# Mutating a minibinder at its interface with Csc2

The target was Csc2, a CRISPR-associated protein from Chloroflexota, and the sequence used may represent one domain of it. The binding site combined a helix near the C-terminus, bearing both charged and hydrophobic side chains, with the end of an earlier helix and nearby loops.

Target sequence: MLTTNFFPTSVPQRPMGHYAHIVILRETDSYALFQTDGELNTARVQAGITNTKFITRITMFKRKQTTPERLIGRELLRRYGLISGESAPEPKERKTDDRGVAIDAAGLAICDYNVDFCKQCPDCISYGFAIGDAGSEKSKVYSDTAYSLTPFDISHEAFTLNAPYEDGTMSRKGEVTSRINEQDHIRPQTLFPAVITIRDLTSPLFLYVLNNILRTRRYGAQTTRTGTMTNHLLGIVLSDGEIFSNLHFTQHLYDKVASTADFDPTQPVDVQVALGAAQSLLPDLIAADHVAVRQLLIGAELAQFIDELSLRTRDEKGIAELLYTALRDSMGYHAAYIQKKGRGK

The binder was a 92-residue miniprotein that faced this site mainly with its third and fourth helices.

Starting binder sequence: MYDDISEEDLEKFLEFMKEFLGDDDDDYDMVKEAVKNLDDDDSELRRKVWHIYRVYLFYLDNPDDDYLEYFLKQRMKGFRDIMLGLYRRRNR

Modelled complex:
């Protein structure tokens, strides 16, 4: 079981060294796009720690990871009546409660993503906010660029898009274009090792963030329903400091997978082989880090913890109470460190 | 969701809300009547009742929690005002 007395009883103003790391292997379940200008984002890095040849890897930037997860969490907060579903009103119509939080007619905090954050909900306190001169709050959820396990060359596929002539064609009046619009997509079963680090959240707020990760399947930015993924939870690490980076995780995992008898560098990696390799690698990677580890939750104990959490979160009363305790803690932080700025001194 | 609240429990909840907000008997009677007359066409309002009821139950298990108390009070005030308005519109 996860050691809940590790977590602070309230979110502190200054960092206090309560690091809770979520170690996952993200798997694409479809042809996914993580791109900025019609091209997949890539980086040239060494293949492994021991295999030092430079290769091109697909990258998944932190906002492609964190934003979908925080938006799923916000949907839950709205569904369970903890924040308003209403857009921010015009400034002169903005009504606030005694704590300076904008509210709707029903007394719910208005939290309009990137427009008018409520500054008190689990989303605002966990993931932070910035609103011009109105104030900012740093995220307590840290995510970094993730790198595909396998090289770009075997992890993408260009789709050709052909349009028919005039009745749905690519040309009119006899002009023929052979130019085909191609978009590079990430192939299914492409793996992205990742660590999500949560600093100094309470246990309820940590569980809120973990649940957001476990509930999120759609990571694509191009359309509302592209880029499905499975997040394979490998471990939870409670420590007093940082653990290995996403790049080093990928490089170590690549070396370990590449050492297996069945490895073919021209083919995708078997997901179960990669999962097993990653699980066996975790204790060694953590032992090499310069941190004190309070708990390493892996394997059967991790699976049991997740099963118990899922039973709670699949029940409407259970998920509601998790969200209420997360809200209690986020409101406590707002009252202690954010609200006092609005009292005028 | 709403349907799993017994009439007895709903009345206890509404009596608690009256005391908690300090409302008079007239406002309480109007709110009580409006809530009792919510039907299938009022599905969003019935969902709001369920949410506030769950917060209320959670508050009863945590009565020393100032932040939960404040949250519940704000939700109950907004809900009461909505129900008073609904009652007045339906009893013109």
């Amino acid at each position: 079981m996860l050691t809940t007395n590790f977590f602070p009883t309230s979110v502190p103003q200054r960092p206090m060294g309560h690091y809770a790391h979520i170690v996952i292997l993200r798997e694409t379940d479809s042809y996914a796009l993580f791109q900025t200008d019609g091209e997949l984002n890539t980086a040239r890095v060494q293949a492994g720690i021991t295999n030092t040849k430079f290769i091109t890897r697909i990258t998944m930037f932190k906002r492609k990871q964190t934003t979908p997860e925080r938006l799923i969490g916000r949907e839950l907060l709205r569904r369970y009546g903890l924040i308003s579903g209403e857009s921010a009103p015009e400034p002169k119509e903005r009504k606030t409660d005694d704590r300076g939080v904008a509210i709707d007619a029903a007394g719910l905090a208005i939290c309009d993503y990137n427009v008018d954050f409520c500054k008190q909900c689990p989303d605002c306190i966990s993931y932070g906010f910035a609103i011009g001169d109105a104030g900012s709050e740093k995220s307590k959820v840290y995510s970094d660029t993730a790198y595909s396990l396998t090289p770009f060359d075997i992890s993408h596929e260009a789709f050709t898009l052909n349009a028919p002539y005039e009745d749905g064609t690519m040309s009119r009046k006899g002009e023929v274009t052979s130019r085909i619009n191609e978009q590079d997509h990430i192939r299914p079963q492409t793996l992205f090792p990742a660590v999500i680090t949560i600093r100094d959240l309470t246990s309820p707020l940590f569980l809120y963030v973990l649940n957001n990760i476990l509930r999120t399947r759609r990571y694509g930015a191009q359309t509302t329903r592209t880029g499905t993924m499975t997040n394979h939870l490998l471990g939870i690490v409670l420590s007093d400091g940082e653990i290995f980076s996403n790049l080093h995780f990928t490089q170590h995992l690549y070396d370990k997978v590449a050492s297996t008898a069945d490895f073919d560098p021209t083919q995708p990696v078997d997901v179960q082989v990669a999962l097993g390799a990653a699980q066996s690698l975790l204790p060694d990677l953590i032992a090499a880090d310069h941190v004190a580890v309070r708990q390493l939750l892996i394997g059967a104990e991790l699976a049991q913890f997740i099963d118990e959490l899922s039973l709670r979160t699949r029940d409407e009363k259970g998920i509601a109470e998790l969200l209420y305790t997360a809200l209690r803690d986020s409101m406590g932080y707002h009252a202690a460190y954010i609200q006092k700025k609005g009292r005028g001194k | 969701m709403y349907d799993d609240i017994s009439e007895e429990d709903l009345e206890k909840f509404l009596e608690f809300m009256k005391e908690f907000l300090g409302d008079d008997d007239d406002d309480y009677d109007m709110v009580k009547e409006a809530v009792k007359n919510l039907d299938d066409d009022d599905s969003e309002l019935r969902r709001k009742v369920w949410h506030i009821y769950r917060v209320y139950l959670f508050y009863l298990d945590n009565p020393d929690d100032d932040y939960l108390e404040y949250f519940l009070k704000q939700r109950m005030k907004g809900f009461r005002d909505i129900m008073l308005g609904l009652y007045r519109r339906r009893n013109r």

Every structure and outcome described here came from computer prediction, and none from a laboratory measurement. In each round, mutations were made in the parent sequence, meaning the best design up to that point, and the variant was compared with that parent. All mutations were in the binder.

## The Leu108 and Met331 patch and its surroundings

Round 1 made the mutation Phe71His, and predicted affinity was far lower. In the parent sequence, Phe71 on helix 4 lay against the target's Leu82, Leu108, Leu327 and Met331, a wholly hydrophobic group. With histidine there, the model could not place the binder reliably. Histidine keeps a flat ring, but its nitrogens need hydrogen-bond partners, which these side chains are poorly equipped to supply. The likely lesson was that the patch needed a nonpolar occupant and that a similar shape was not enough.

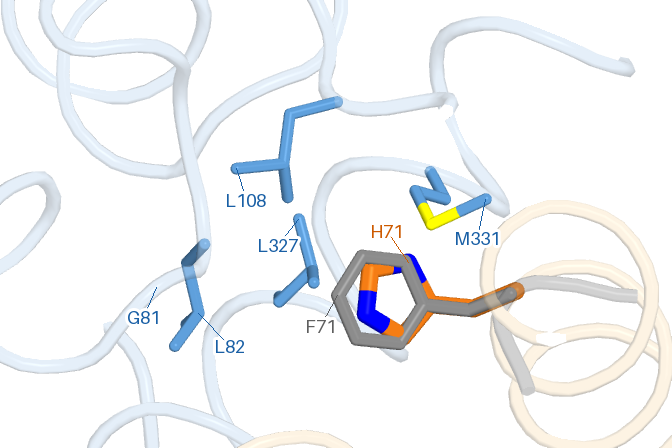
Phe71His is shown near target Leu82, Leu108, Leu327 and Met331, with the old side chain in gray, the new one in orange and the target's residues in blue. Each close-up shows one of several predicted models, with close polar atoms joined by dashes; the description keeps to bonds found in a majority of the models.

Round 2 combined Asp65Trp with Arg75Val and gave a much lower predicted affinity. Asp65, in the loop before helix 4, had formed a salt bridge with target Arg328, while Arg75 on helix 4 had rested against target Leu108. The variant had no dependable binding geometry. Tryptophan cannot replace the negative charge, and valine lacks the reach of arginine, so either mutation could have been responsible.

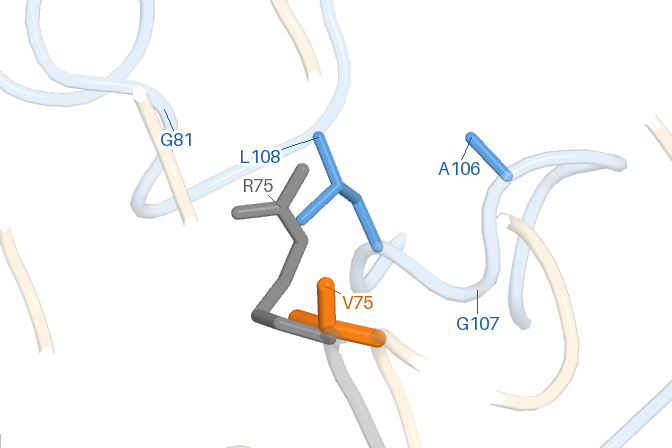
Arg75Val is shown beside target Gly81, Ala106, Gly107 and Leu108.

In round 3, His51Tyr and Phe58Gln together lowered predicted affinity sharply. Both positions were on helix 3. His51 had hydrogen-bonded to the backbone of target Arg79 and touched Tyr80 and Gly81, and Phe58 had leaned on target Glu321 and Tyr324. The variant's placement was too uncertain to assign new contacts. Tyrosine may have been too large so close to the target's backbone, or glutamine may have been a poor substitute for a broad aromatic surface.

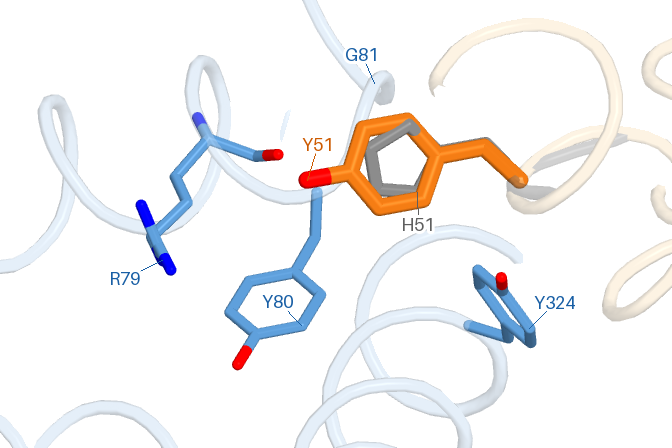
His51Tyr is shown near target Arg79, Tyr80, Gly81 and Tyr324, with the variant superimposed on the parent's pose.

Round 4 paired Glu44Asp with Phe71His, and the predicted affinity again fell far below that of the parent sequence. Glu44 on helix 3 had no consistent contact with the target, and no trustworthy complex emerged for the variant. Phe71His had done as much on its own, so the polar ring among the target's leucines was a sufficient explanation. Shortening the acidic side chain brought no evident rescue.

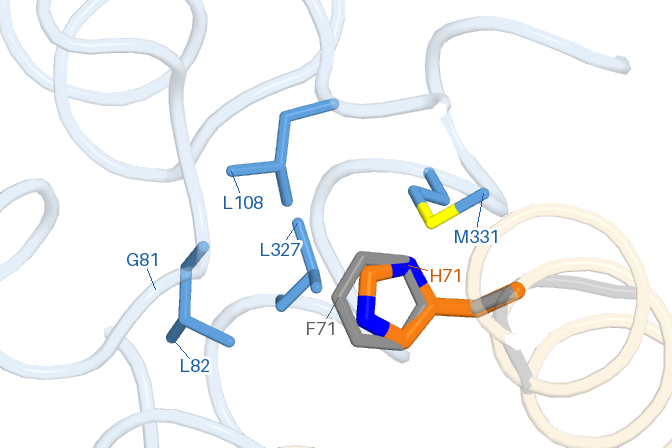
Phe71His is shown with target Gly81, Leu82, Leu108, Leu327 and Met331.

Round 5 introduced Arg75Tyr and Gly78Leu, for a large drop in predicted affinity. Arg75 had contacted target Leu108, and Gly78, a turn further along helix 4, had only grazed the target loop at Ala105, Ala106 and Gly107. The model found no convincing arrangement for the variant. A glycine facing a loop may leave little room for a leucine, although the exchange of flexible arginine for a rigid ring could also have mattered.

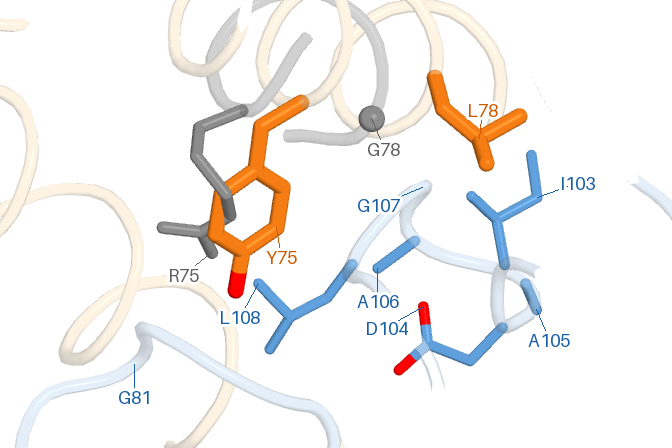
Arg75Tyr and Gly78Leu are shown beside target Gly81 and the stretch from Ile103 to Leu108.

With Arg54His and Asp65Leu in round 6, predicted affinity was much lower. Arg54 on helix 3 had lain against target Lys317 and Tyr324, with its positive charge close to that of the lysine. Histidine might have eased that repulsion, but it is shorter, and Asp65Leu removed the charge that paired with target Arg328. The variant could not be docked with confidence. Both replacements of Asp65 had now fared badly, which suggested a useful salt bridge, but each had been accompanied by another mutation.

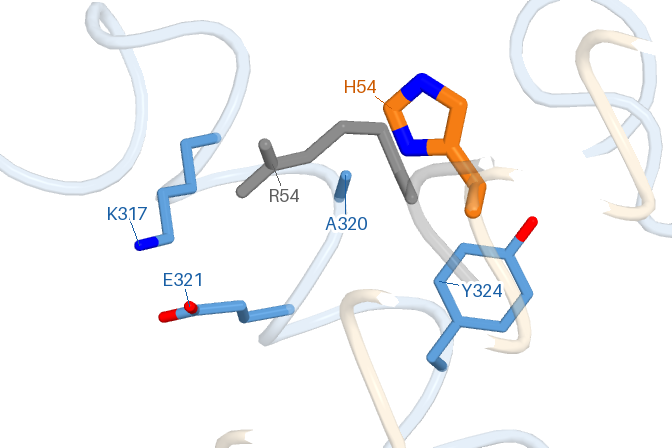
Arg54His is shown near target Lys317, Ala320, Glu321 and Tyr324.

## Along the target helix and the nearby loops

Round 7 made the single mutation Tyr67Met, and predicted affinity was far higher. Tyr67, near the start of helix 4, had touched target Arg99, Arg328, Met331, Gly332 and Ala335. Methionine kept the contacts along the target helix and, in this prediction, no longer touched Arg99. Glycine and alanine leave a shallow, nonpolar surface on a helix, and a slender, flexible methionine may have settled onto it more easily than a rigid ring with a hydroxyl group. That remained an inference, since the gain came with no new partner. The variant became the parent sequence.

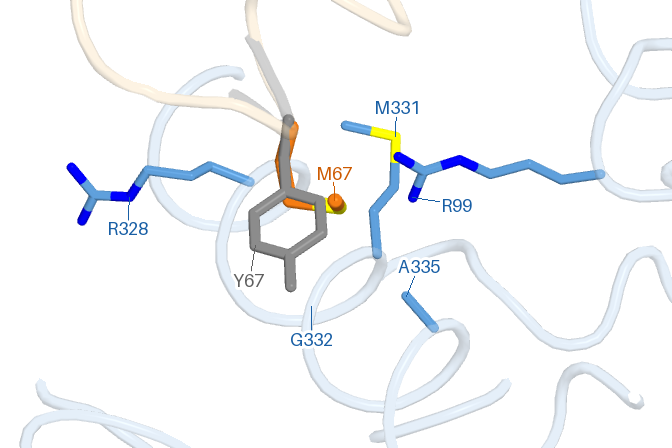
Tyr67Met is shown with target Arg99, Arg328, Met331, Gly332 and Ala335.

Phe58Tyr, in round 8, left predicted affinity about the same. In the new parent, Phe58 lay against target Glu321, Tyr324 and Thr325, and tyrosine met the same residues, while binder Arg54 lost its contact with Tyr324. The ring apparently did the packing, and the added hydroxyl was tolerated in these partly polar surroundings without forming a hydrogen bond to the target. Phenylalanine was retained.

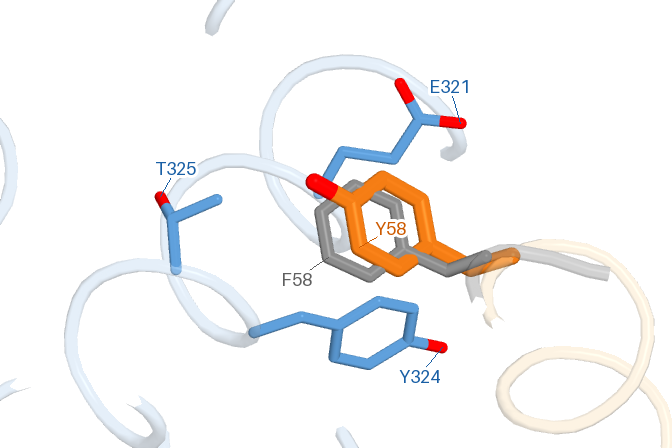
Phe58Tyr is shown against target Glu321, Tyr324 and Thr325.

Round 9 tested Arg75Pro, which lowered predicted affinity greatly. In the parent, Arg75 both touched target Leu108 and hydrogen-bonded to the backbone of Ala106. The proline variant had no reliable bound position. Like the valine and tyrosine tried earlier, proline lacks the long chain and guanidinium tip that made those contacts. It also tends to disrupt a helix, so this result could not separate lost contacts from damage to helix 4.

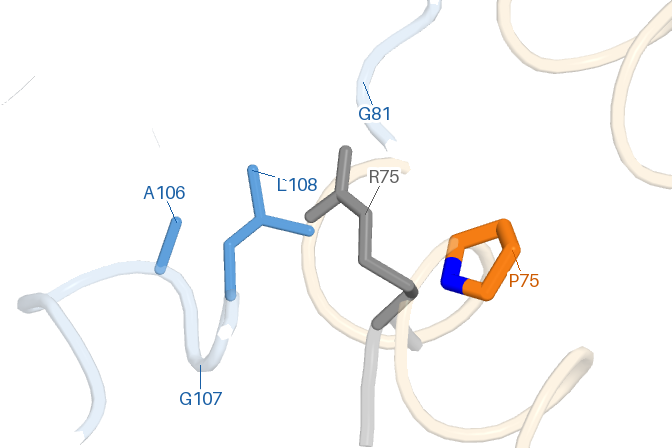
Arg75Pro is shown beside target Gly81, Ala106, Gly107 and Leu108.

Round 10 joined Tyr70Trp to Arg75Phe, and the outcome was a far lower predicted affinity. Tyr70 on helix 4 had hydrogen-bonded to target Asp97 and nestled against Asp97, Arg99 and Met331. The variant's pose was again unresolved. Tryptophan is bulkier and holds its hydrogen-bond donor in a different place, while phenylalanine at position 75 has no side-chain donor for the backbone of target Ala106. Either change might have caused the loss.

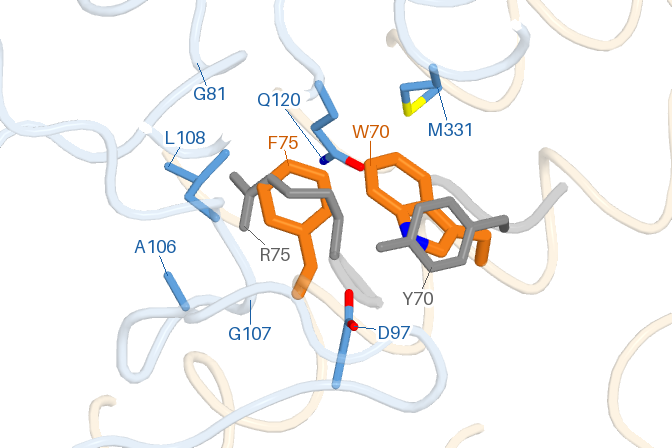
Tyr70Trp and Arg75Phe are shown near target Asp97, Ala106, Leu108 and Met331, with the variant overlaid on the parent's pose.

In round 11, Met1Phe and Phe79Leu produced no appreciable change in predicted affinity. The N-terminal residue only brushed target Glu316, whether it was methionine or phenylalanine. Phe79 on helix 4 had made glancing contact with target Ala106, and leucine made no steady contact at all. Binder Arg54 also lost its contact with target Tyr324. Both mutated positions seemed too peripheral for these swaps to matter, and neither was kept.

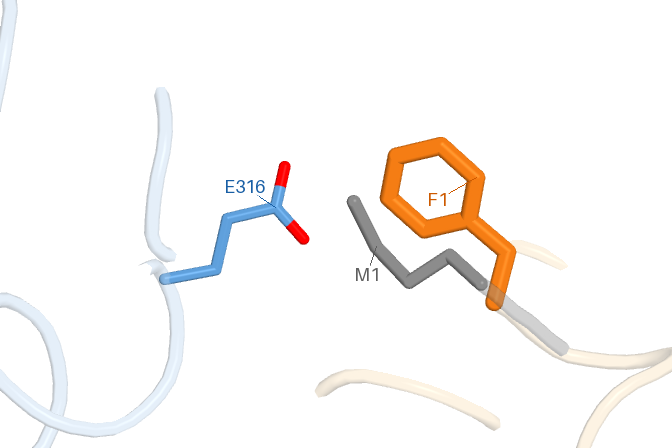
Met1Phe is shown next to target Glu316.

## Helix 3 and the surface around target Tyr324

Round 12 brought in His51Gln and Leu57Gln, and predicted affinity was higher. Gln51 preserved the hydrogen bond to the backbone of target Arg79 but gave up the histidine's packing against Tyr80 and Gly81. Position 57, also on helix 3, had no steady target contact before or after. Elsewhere, binder Leu68 gained a contact with target Tyr324, and binder Arg75 gained a hydrogen bond to the backbone of target Gly81.

A flexible amide at position 51 may have let the binder seat itself a little differently while holding the same backbone bond. An indirect effect of Gln57 was also possible, so neither mutation could be credited alone. Both were carried into the parent sequence.

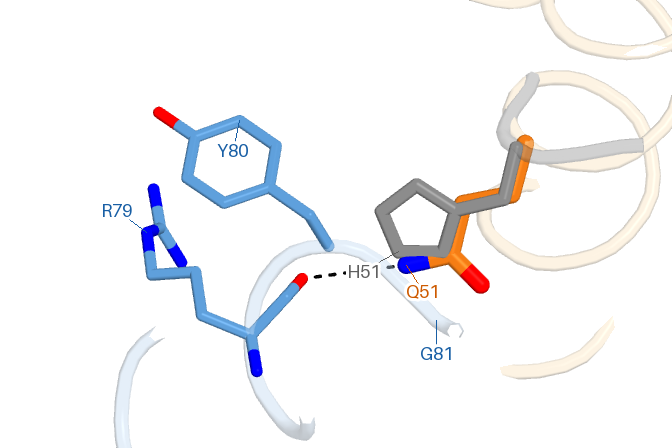
His51Gln is shown with target Arg79, Tyr80 and Gly81.

Round 13 made Leu68Ile, and predicted affinity was essentially unchanged. Leu68 on helix 4 had rested on target Tyr324 and Arg328, and isoleucine did likewise. The two side chains share their size and nonpolar character, and the position seemed indifferent to where the chain branched. Leucine stayed.

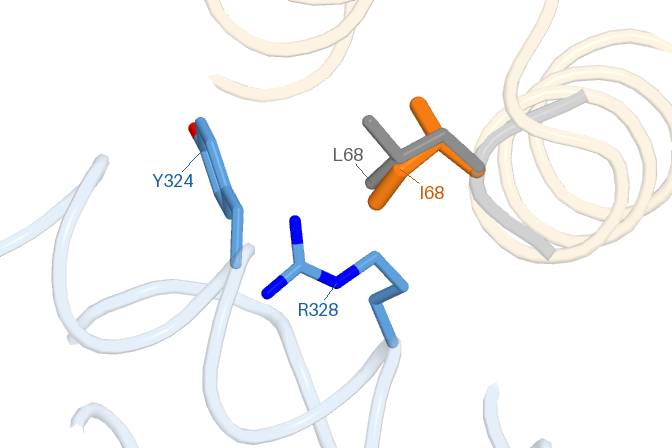
Leu68Ile is shown against target Tyr324 and Arg328.

After Val55Leu in round 14, predicted affinity remained level with the parent's. Either residue at this helix 3 position touched target Tyr324, though in the variant binder Phe71 lost contact with target Leu82. The extra carbon was accommodated but found no new partner, and valine was kept.

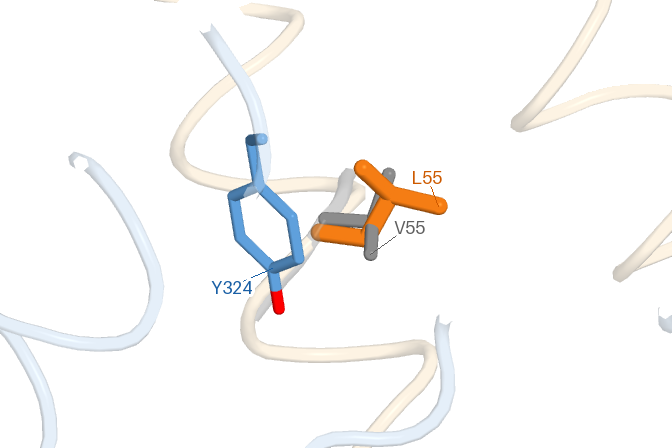
Val55Leu is shown beside target Tyr324.

Round 15 tried Leu68Pro, and predicted affinity came out much lower. Proline lost the leucine's contact with target Tyr324 and only skimmed Arg328. The changes spread further: binder Arg54, Phe58 and Phe71 lost contact with target Tyr324, Glu321 and Leu82, respectively. Binder Arg47 gained a salt bridge with target Glu316 and a contact with Arg79, and binder Gln51 now touched target Tyr80, but these did not compensate. Given that isoleucine had been tolerated, proline was probably too short here or distorted the start of helix 4.

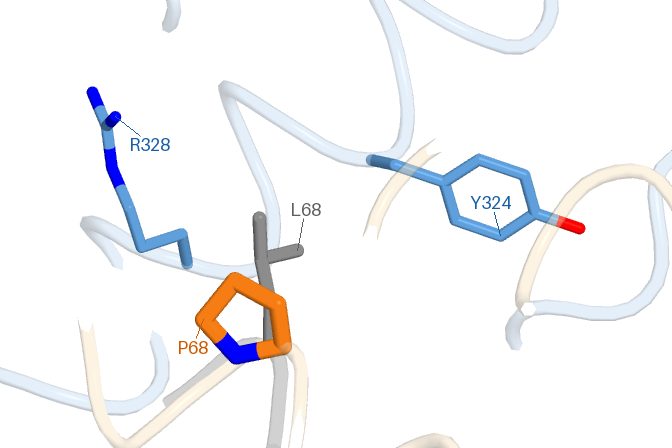
Leu68Pro is shown near target Tyr324 and Arg328.

Round 16 combined Gln51Trp with Arg54Tyr, leading to a far lower predicted affinity. Trp51 lay against target Tyr80 and Ala320 but lost the hydrogen bond to the Arg79 backbone. Tyr54 left target Tyr324 for Lys317, Ala320 and Glu321, hydrogen-bonding to the backbone of Lys317 and to both the backbone and side chain of Glu321. Binder Trp50 and Phe71 gained contacts with target Lys317 and Tyr324, respectively, while binder Val55 lost target Tyr324 and binder Met67 lost target Gly332.

The larger rings may have pushed the binder into a less favorable position, though their effects could not be separated. An abundance of new contacts was no guarantee of a better prediction.

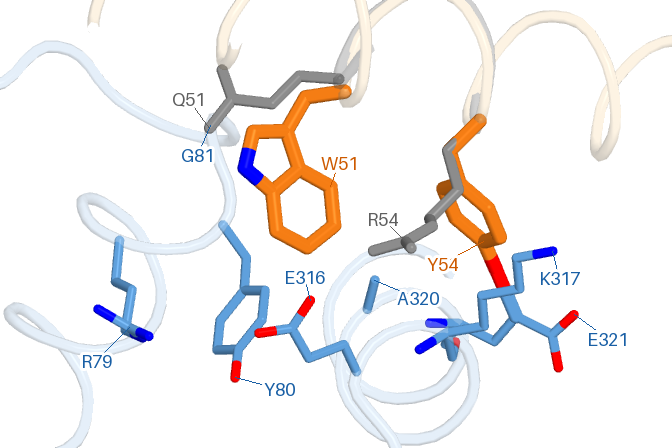
Gln51Trp and Arg54Tyr are shown with target Arg79, Tyr80, Lys317, Ala320 and Glu321.

## The resulting interface

The best design was the one from round 12, carrying His51Gln, Leu57Gln and Tyr67Met. Its predicted affinity was far higher than that of the starting binder, and its interface was modelled with confidence. In that model Met67 did touch target Arg99, so avoiding the arginine was unlikely to explain the benefit of methionine.

Final binder sequence: MYDDISEEDLEKFLEFMKEFLGDDDDDYDMVKEAVKNLDDDDSELRRKVWQIYRVYQFYLDNPDDDMLEYFLKQRMKGFRDIMLGLYRRRNR

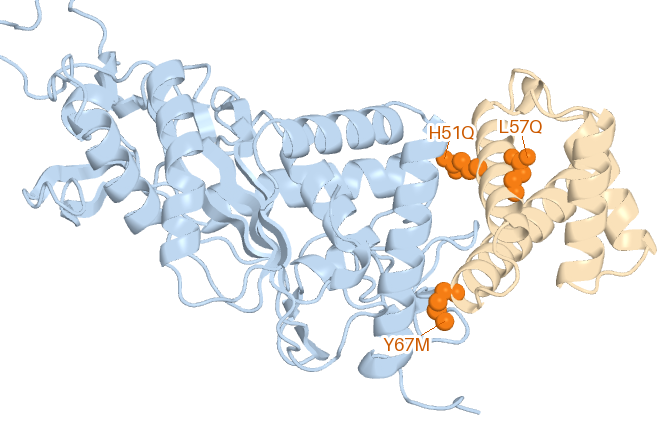
The whole final complex is shown with the target in pale blue, the binder in pale orange and the side chains that differ from the start as orange spheres.

## What the predictions favored for Csc2

The predictions favored a nonpolar center on the binder, with Phe71 against target Leu82, Leu108, Leu327 and Met331, and flexible methionine in preference to tyrosine at position 67. Around target Tyr324, they accepted phenylalanine or tyrosine at binder position 58, valine or leucine at 55, and leucine or isoleucine at 68.

Around that center, the best design placed polar side chains with well-matched partners. Gln51 bonded to the backbone of target Arg79, Arg75 to the backbone of target Gly81 and Ala106, Tyr70 to target Asp97, and Asp65 paired with target Arg328. The support for these choices came mostly from paired mutations and was therefore less direct.

The clearest things to avoid were histidine at position 71 and proline at 68 or 75. Predicted affinity was also much lower in every variant that replaced Arg75, Asp65 or Arg54, or that put a large aromatic ring at position 51. Overall, the predictions favored side chains that fitted the target's hydrophobic surface without excess bulk and preserved the hydrogen bonds at its edge.